The target was immunity protein 35 of a polymorphic toxin system from Saccharothrix violaceirubra, possibly represented here by a single domain.

Its sequence was: MTFDRKEYEEFVAAMIEDERPRMFAVLREYGECEDAEVVAWGFAWTGHATALLPGGNVLRSGSADRAARVLERGHHGPTRLVWMDHSA

The starting binder, an antibody Fv, was: VH: EVKLEESGGGLVQPGGSLKLSCAASGFPDGNFRMSWVRQTPDKRLELVAATIEVLNQKYYPDSVKGRFTISRDRAKNTLYLQMSSLKSEDTAMYYCTREELSGPGEKEYWGQGTLVTVSA VL: DIVMTQSQKFMSTSVGDRVTVTCKASQNVRNYVAWYQQKPGQSPKGLIYSASNRASGVPDRFIGSGSGTDFTLTISNVQSGDLAEYFCQQDSGELFTFGAGTKLELK

Computed backbone of the complex, before any changes:
């Protein structure tokens, strides 16, 4: 079965949207609104997440929240999870 | 089946050195934290060393900093604790622990322990 | 360092009862608290993580609660197999620390 161009593009768009992860960053914060640094970038799917570290290591976890918690242990101080997703 | 097996404990004189081993087997791929936790004769539990390799981090409490070194041989999947300048206060059962950081839920495993006695 | 205080060293109970073990942190540790069970001759076993989440295979009668500085482990319908020592642990910083333990005994 073949699609016309419009049907095909709608099919592909739906598949990508179904499979698309949410992008996030993890910030390490210092003081009260004094300073911050990005300590990881990552993608989250249902049931798992992958965070890329500046040194090239890959942190695999069950969620973005768990990845942020692991990074809190490694960086003496609080972390904050920031989502990069856009609805459009 | 997963397993942590400590070895290398024994009787040592104050000022001496000892190297503990913890062989890990059967664990799935992923990131983890490895730790050495000791239980002294009064039953108190103390962390003495931890490592999170993916973060390139090692942690020691002040009571052992400079005297104890945690390390891991990736090929043998074996965690080590090098202890030096041992004191009577270091007498304890030493447990190897592993916390899985990947996958669903938090899972933590403890070995059976290896006994270290520091006595003159 | 963060001190975890378990004020009761011993608690007496009967099979079928409800018992509550308490733990107080010397500073705010959010929900980064775990509870461990240790039976004689065995290594500690994790029961609760993140203050209230049961570890895999832990019965529903073990209930963790609290946040900040005050934490509890409640054991409902106590069974003879629950007679053990219980330790709280904070894991909010680089180094985790434990309470001194609470031993649960039969009356």
């Amino acid at each position: 079965m073949t699609f016309d161009r419009k049907e095909y593009e709608e099919f592909v768009a739906a598949m990508i949207e179904d499979e698309r992860p949410r992008m996030f960053a993890v910030l390490r914060e210092y003081g009260e609104c004094e300073d911050a640094e990005v300590v990881a970038w990552g993608f989250a799917w249902t049931g798992h997440a992958t965070a890329l570290l500046p040194g090239g290591n890959v942190l695999r976890s069950g969620s973005a929240d768990r990845a942020a918690r692991v990074l809190e242990r490694g960086h003496h101080g609080p972390t904050r999870l920031v989502w990069m997703d856009h609805s459009a | 089946e997963v397993k942590l097996e400590e070895s290398g404990g024994g009787l040592v004189q104050p000022g001496g050195s000892l190297k503990l081993s913890c062989a890990a087997s059967g664990f799935p791929d992923g990131n983890f934290r490895m730790s050495w936790v000791r239980q002294t004769p009064d039953k108190r539990l103390e962390l003495v060393a931890a490592t999170i390799e993916v973060l390139n981090q090692k942690y020691y409490p002040d009571s052992v900093k400079g005297r104890f070194t945690i390390s891991r041989d990736r090929a043998k999947n074996t965690l080590y604790l090098q202890m030096s300048s041992l004191k009577s206060e270091d007498t304890a059962m030493y447990y190897c622990t592993r916390e899985e950081l990947s996958g669903p839920g938090e899972k933590e495993y403890w070995g059976q322990g290896t006994l270290v006695t520091v006595s003159a | 360092d963060i001190v975890m205080t378990q004020s009761q060293k011993f608690m007496s109970t009967s099979v079928g009862d409800r018992v509550t073990v308490t733990c107080k942190a010397s500073q705010n540790v959010r929900n980064y608290v775990a509870w461990y069970q240790q039976k004689p001759g065995q290594s500690p076993k994790g029961l609760i993580y993140s203050a209230s989440n049961r570890a895999s295979g832990v019965p529903d009668r073990f209930i963790g609660s609290g946040s900040g500085t005050d934490f509890t482990l409640t054991i409902s319908n106590v069974q003879s197999g629950d007679l053990a020592e219980y330790f709280c642990q904070q894991d909010s910083g680089e180094l985790f620390t434990f309470g001194a333990g609470t031993k649960l005994e039969l009356k």

The site comprised a helical face bearing Arg66, Arg69, Val70, Glu72 and Arg73, a neighbouring strand from Asn57 to Ser61, and loop residues including Gly62, Gly74, His75 and His76. Target residues carry no prefix, whereas H: and L: mark the binder's heavy and light chains, each numbered sequentially. All structures and binding changes came from computational modelling of the interface, and none was measured. In each round, mutations were made in the best design so far, termed the template.

In the first round, H:Tyr59 to Phe and L:Tyr49 to Asn were introduced together, and predicted affinity held. H:Tyr59 had packed against Gly74 and hydrogen-bonded to the Arg73 backbone; phenylalanine, lacking the hydroxyl, packed against Arg73 instead, as did H:Ile52. L:Asp91 gained a salt bridge to Arg69, while neither residue at L:49 made steady contact. The template was unchanged.

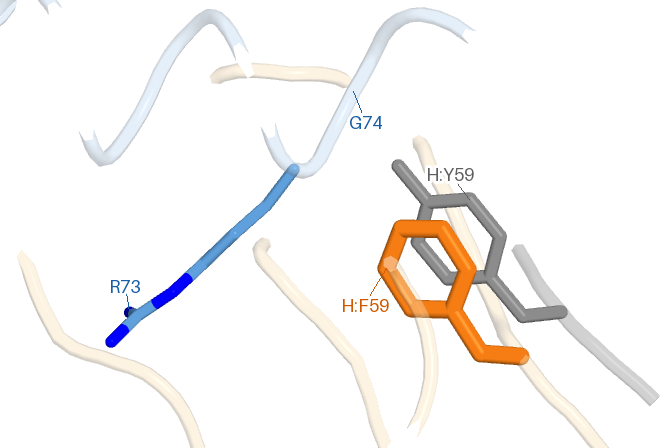
H:Tyr59 to Phe beside Arg73 and Gly74, with the old side chain in gray, the new one in orange and target residues in blue. Dashes in these pictures mark polar contacts in a single prediction; a bond that most other predictions lack is treated as absent in the text.

After H:Leu101 to Phe, in CDR-H3, computed affinity stood above that of the template. Leucine had packed only against Val70, whereas phenylalanine also reached Leu59 and Ser61 and formed a backbone hydrogen bond with Gly62. The broad ring probably covered the largely nonpolar surface between strand and helix more fully. H:Ser102 lost its bond to the Arg60 backbone, and L:Asp91 engaged Arg69. This variant became the template.

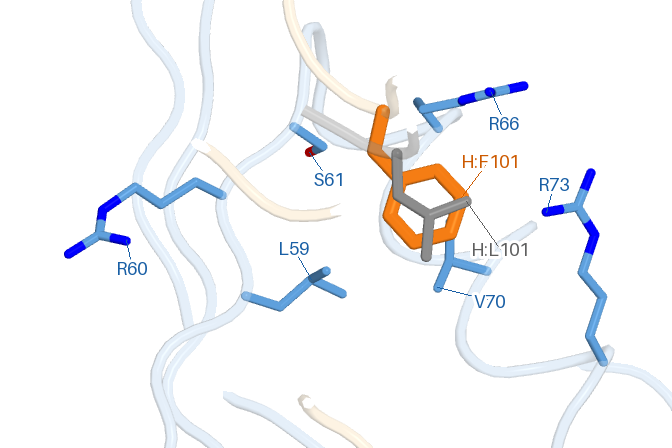
H:Leu101 to Phe among target residues including Leu59, Ser61 and Val70.

According to the model, H:Asn31 to Asp, in CDR-H1, increased binding. Aspartate kept the packing on Leu59 and the hydrogen bond to the Arg60 backbone, and added packing and a salt bridge with Arg60. A negative charge on a side chain of nearly the same shape plausibly accounted for the gain, although L:Glu94 also picked up contacts with His76. The mutation was carried forward.

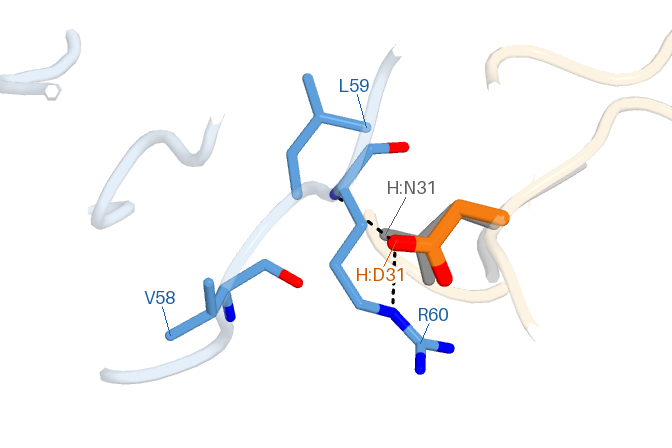
H:Asn31 to Asp beside Val58, Leu59 and Arg60.

When H:Glu106 to Gln was introduced, predicted affinity stayed about the same. In this template the glutamate packed against Arg66 without a salt bridge, which may explain why its charge was dispensable. Glutamine only grazed Arg66 and Arg73 and was not retained.

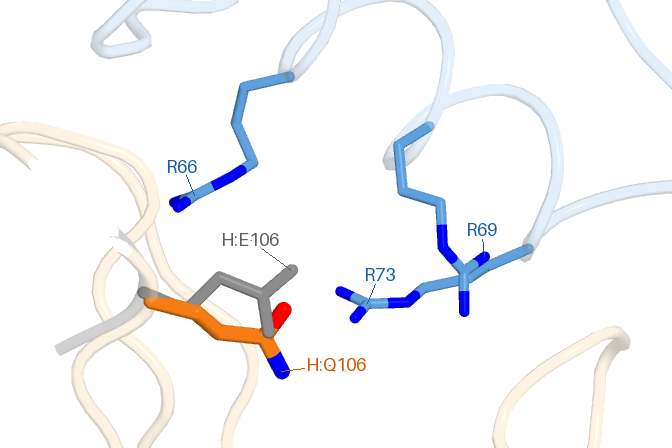
H:Glu106 to Gln near Arg66, Arg69 and Arg73.

With H:Glu99 to Val and H:Phe101 to Val combined, computed affinity fell far below that of the template. The pair removed both the carboxylate that paired with Arg73 and the ring spanning Leu59, Ser61 and Val70. No reliable binding arrangement emerged, and the loss could not be apportioned between the mutations. Both were discarded.

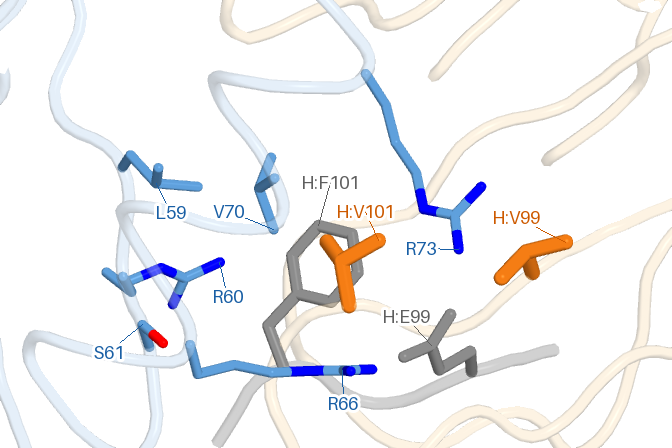
H:Glu99 to Val and H:Phe101 to Val, with target residues including Leu59, Val70 and Arg73.

In the model, L:Asp91 to Trp, in CDR-L3, greatly decreased binding. The aspartate had formed salt bridges with Arg69 and Arg73, and the variant could not be placed on the target with confidence. Lost charge pairing, the bulk of the indole, or both may have been responsible. Aspartate was kept.

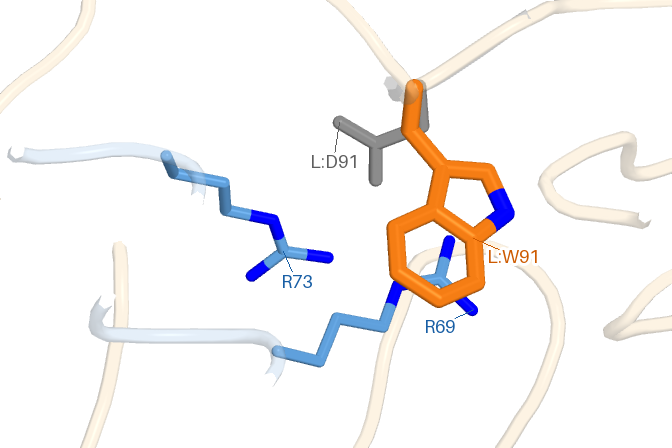
L:Asp91 to Trp near Arg69 and Arg73, with the variant laid onto the template's pose.

When H:Gly30 to Arg and H:Asn56 to Gly were made together, predicted affinity dropped. H:Gly30 had only brushed Arg60, and arginine now placed a like charge near it; neither residue at H:56 contacted the target steadily. Repulsion was a plausible cause, but glycine could also have loosened CDR-H2. The pair was rejected.

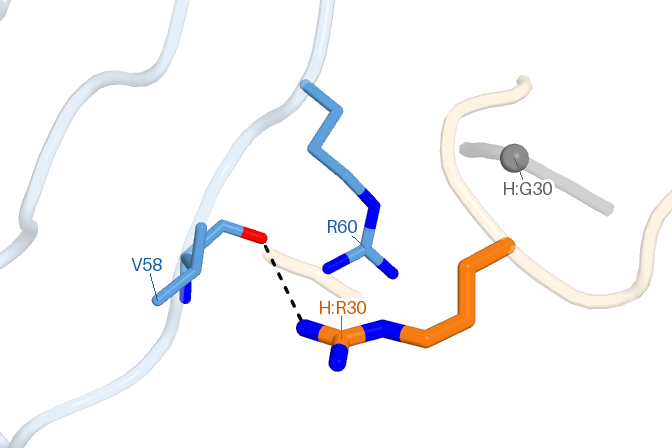
H:Gly30 to Arg near Val58 and Arg60, with the old binder laid onto the new pose.

Computed affinity after the reversion H:Phe101 to Leu lay far below that of the template. Leucine packed against Val70 and made a backbone hydrogen bond to Arg66, but lost Leu59, Ser61 and Gly62. H:Ser102 regained Arg60, while H:Asp31 lost its packing there, L:Asp91 its bridge to Arg69 and L:Glu94 its bond to His76. The ring thus appeared to help seat the wider interface, and it was retained.

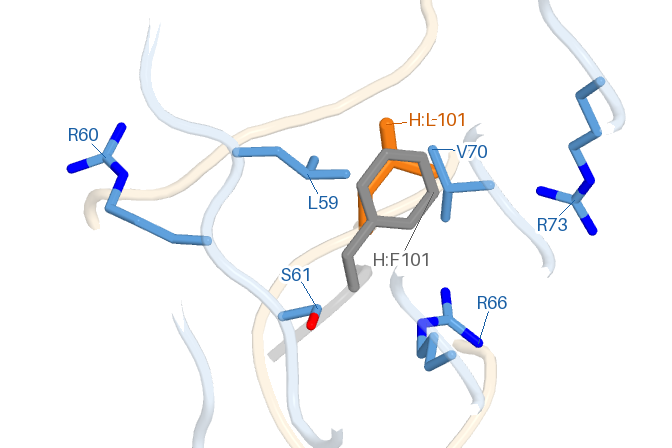
H:Phe101 to Leu among target residues including Leu59, Ser61, Arg66 and Val70.

H:Pro104 to Ser left modelled binding essentially unaffected. Neither residue made steady contact with the target, and the loop apparently did not depend on proline's rigidity at this position. The template stood.

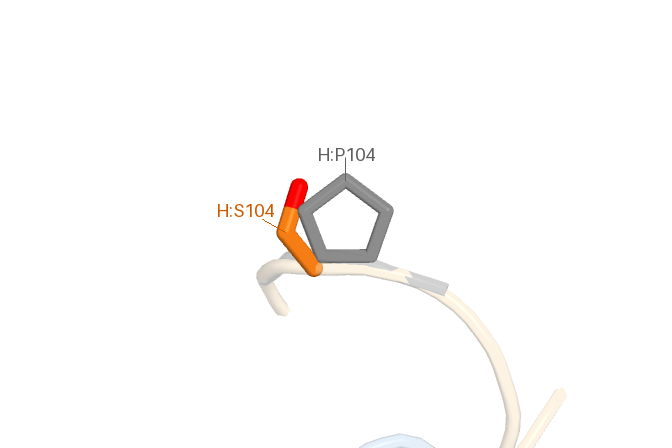
H:Pro104 to Ser, with no target residue close enough to be drawn.

On introducing H:Gly30 to Ala with L:Glu94 to Pro, predicted affinity held steady. Alanine, like glycine, lay at the fringe of Arg60, with which H:Asp29 now formed a salt bridge. Proline kept the packing on His76 but lost the glutamate's hydrogen bond. Either these changes mattered little or they offset one another, and neither mutation was adopted.

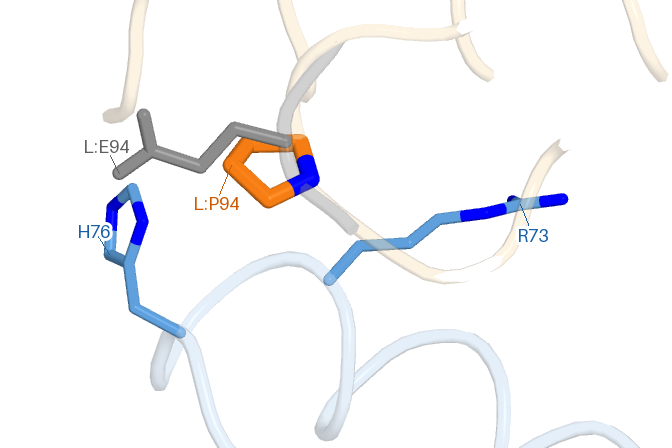
L:Glu94 to Pro near Arg73 and His76.

After H:Asn56 to Leu, computed affinity was about level with that of the template. Asparagine had made no steady contact, and leucine merely skimmed Asn57, presumably burying too little surface to matter. H:Tyr59 gained a hydrogen bond to the Arg73 backbone, but the template remained the same.

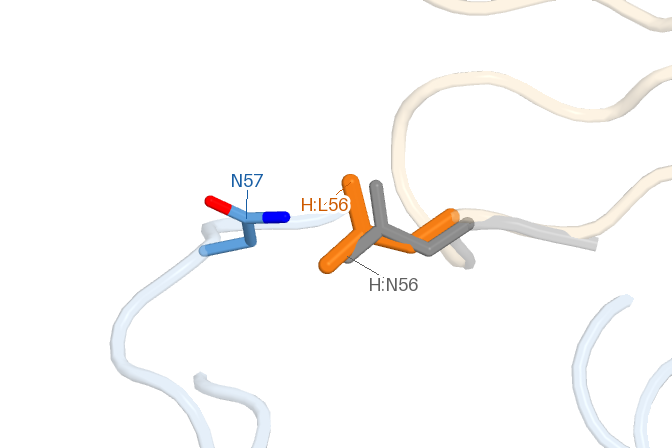
H:Asn56 to Leu near Asn57.

According to the model, H:Gly105 to Pro together with H:Lys107 to Ile strengthened binding. Proline gave up the glycine's backbone hydrogen bond to Arg66 and scarcely reached that residue, while H:107 made no steady contact before or after. L:Glu94 shifted from His76 to His75, and L:Asp91 lost its bridge to Arg69. These contacts did not explain the gain. A stiffer CDR-H3 or less positive charge near an arginine-rich site might have helped, but neither mutation was tested alone. Both entered the template.

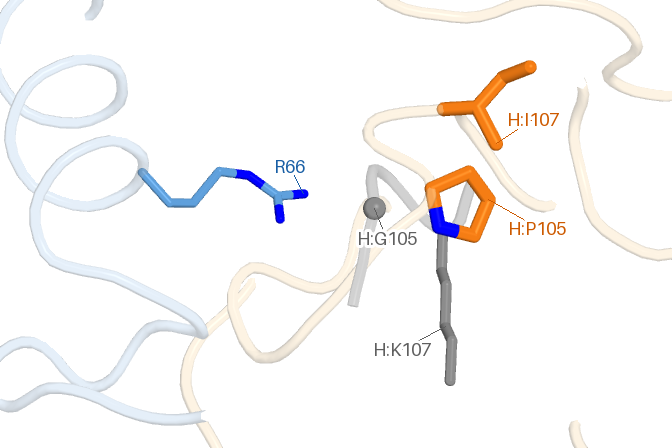
H:Gly105 to Pro and H:Lys107 to Ile, shown with Arg66.

When L:Glu94 to Gln was introduced, predicted affinity barely moved. Glutamate had packed against and hydrogen-bonded to His75, whereas glutamine made only glancing contact from Arg73 to His76. The histidine contacts therefore seemed to contribute little, and the mutation was set aside.

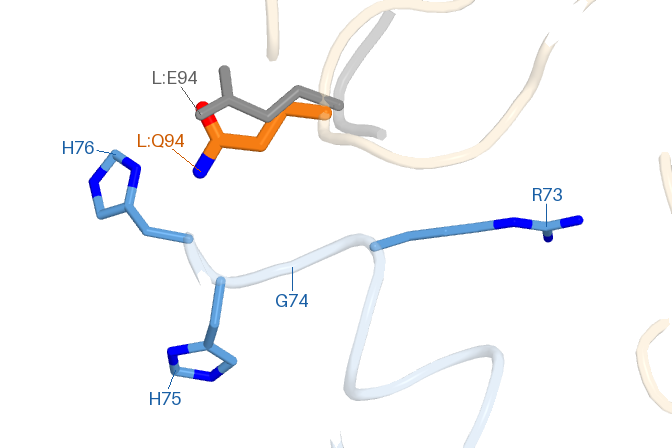
L:Glu94 to Gln beside Arg73, Gly74, His75 and His76.

Computed affinity after H:Tyr59 to Trp was close to that of the template. Tyrosine had packed against His75, while the larger indole only grazed Arg73 and Gly74. L:Glu94 lost its packing on His75, and L:Asp91 gained a backbone hydrogen bond to Arg69. This edge of the site appeared tolerant of different aromatic rings, and tyrosine was kept.

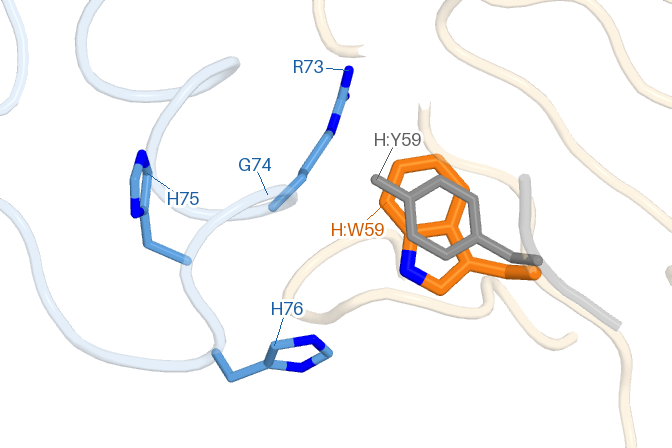
H:Tyr59 to Trp beside Arg73, Gly74, His75 and His76.

In the model, H:Phe101 to Ser sharply weakened binding. Serine made a backbone hydrogen bond to Arg66 but lost the packing on Leu59, Ser61 and Val70 and the bond to Gly62, and L:Glu94 disengaged from His75. New polar contacts from H:Asp31 to Arg60 and L:Asp91 to Arg69 evidently could not replace the ring's coverage. The mutation was discarded.

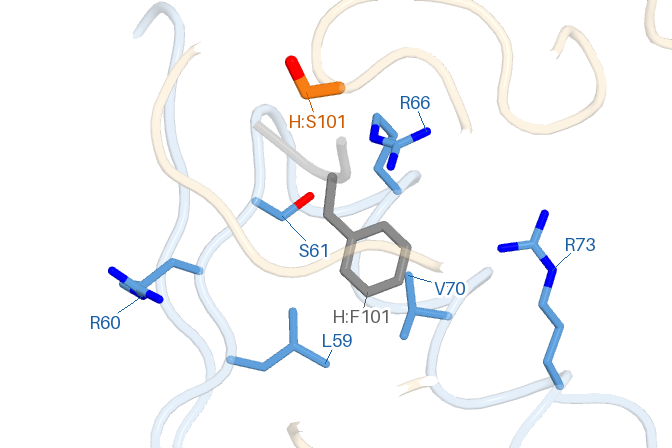
H:Phe101 to Ser among target residues including Leu59, Ser61, Arg66 and Val70.

The best design combined H:Asn31 to Asp, H:Leu101 to Phe, H:Gly105 to Pro and H:Lys107 to Ile. It was predicted to bind far better than the starting Fv, with moderate confidence in the modelled interface.

Its sequence was: VH: EVKLEESGGGLVQPGGSLKLSCAASGFPDGDFRMSWVRQTPDKRLELVAATIEVLNQKYYPDSVKGRFTISRDRAKNTLYLQMSSLKSEDTAMYYCTREEFSGPPEIEYWGQGTLVTVSA VL: DIVMTQSQKFMSTSVGDRVTVTCKASQNVRNYVAWYQQKPGQSPKGLIYSASNRASGVPDRFIGSGSGTDFTLTISNVQSGDLAEYFCQQDSGELFTFGAGTKLELK

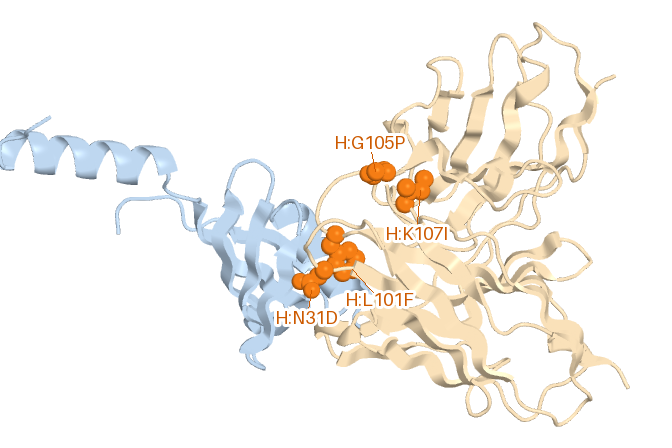
The final complex, with the target in pale blue, the binder in pale orange and side chains differing from the start as orange spheres.

Overall, the predictions favored an aromatic anchor surrounded by acidic side chains. H:101 called for a ring spanning Leu59, Ser61 and Val70, as leucine and serine both fell far short of phenylalanine. In the best design, L:Asp91 and H:Glu99 paired with Arg73, and H:Glu99 and H:Glu106 with Arg66; H:Glu106 also reached Arg69, though glutamine had been tolerated there earlier. Aspartate was preferred to asparagine at H:31, beside Arg60, although its salt bridge did not persist in the final model. H:Pro105 and H:Ile107 were favored as a pair, while H:56, H:59, H:104 and L:94 tolerated substitution. The predictions argued against shrinking the anchor or putting tryptophan at L:91 and, less firmly because the evidence came from paired mutations, against removing the acid at H:99 or placing a positive charge beside Arg60.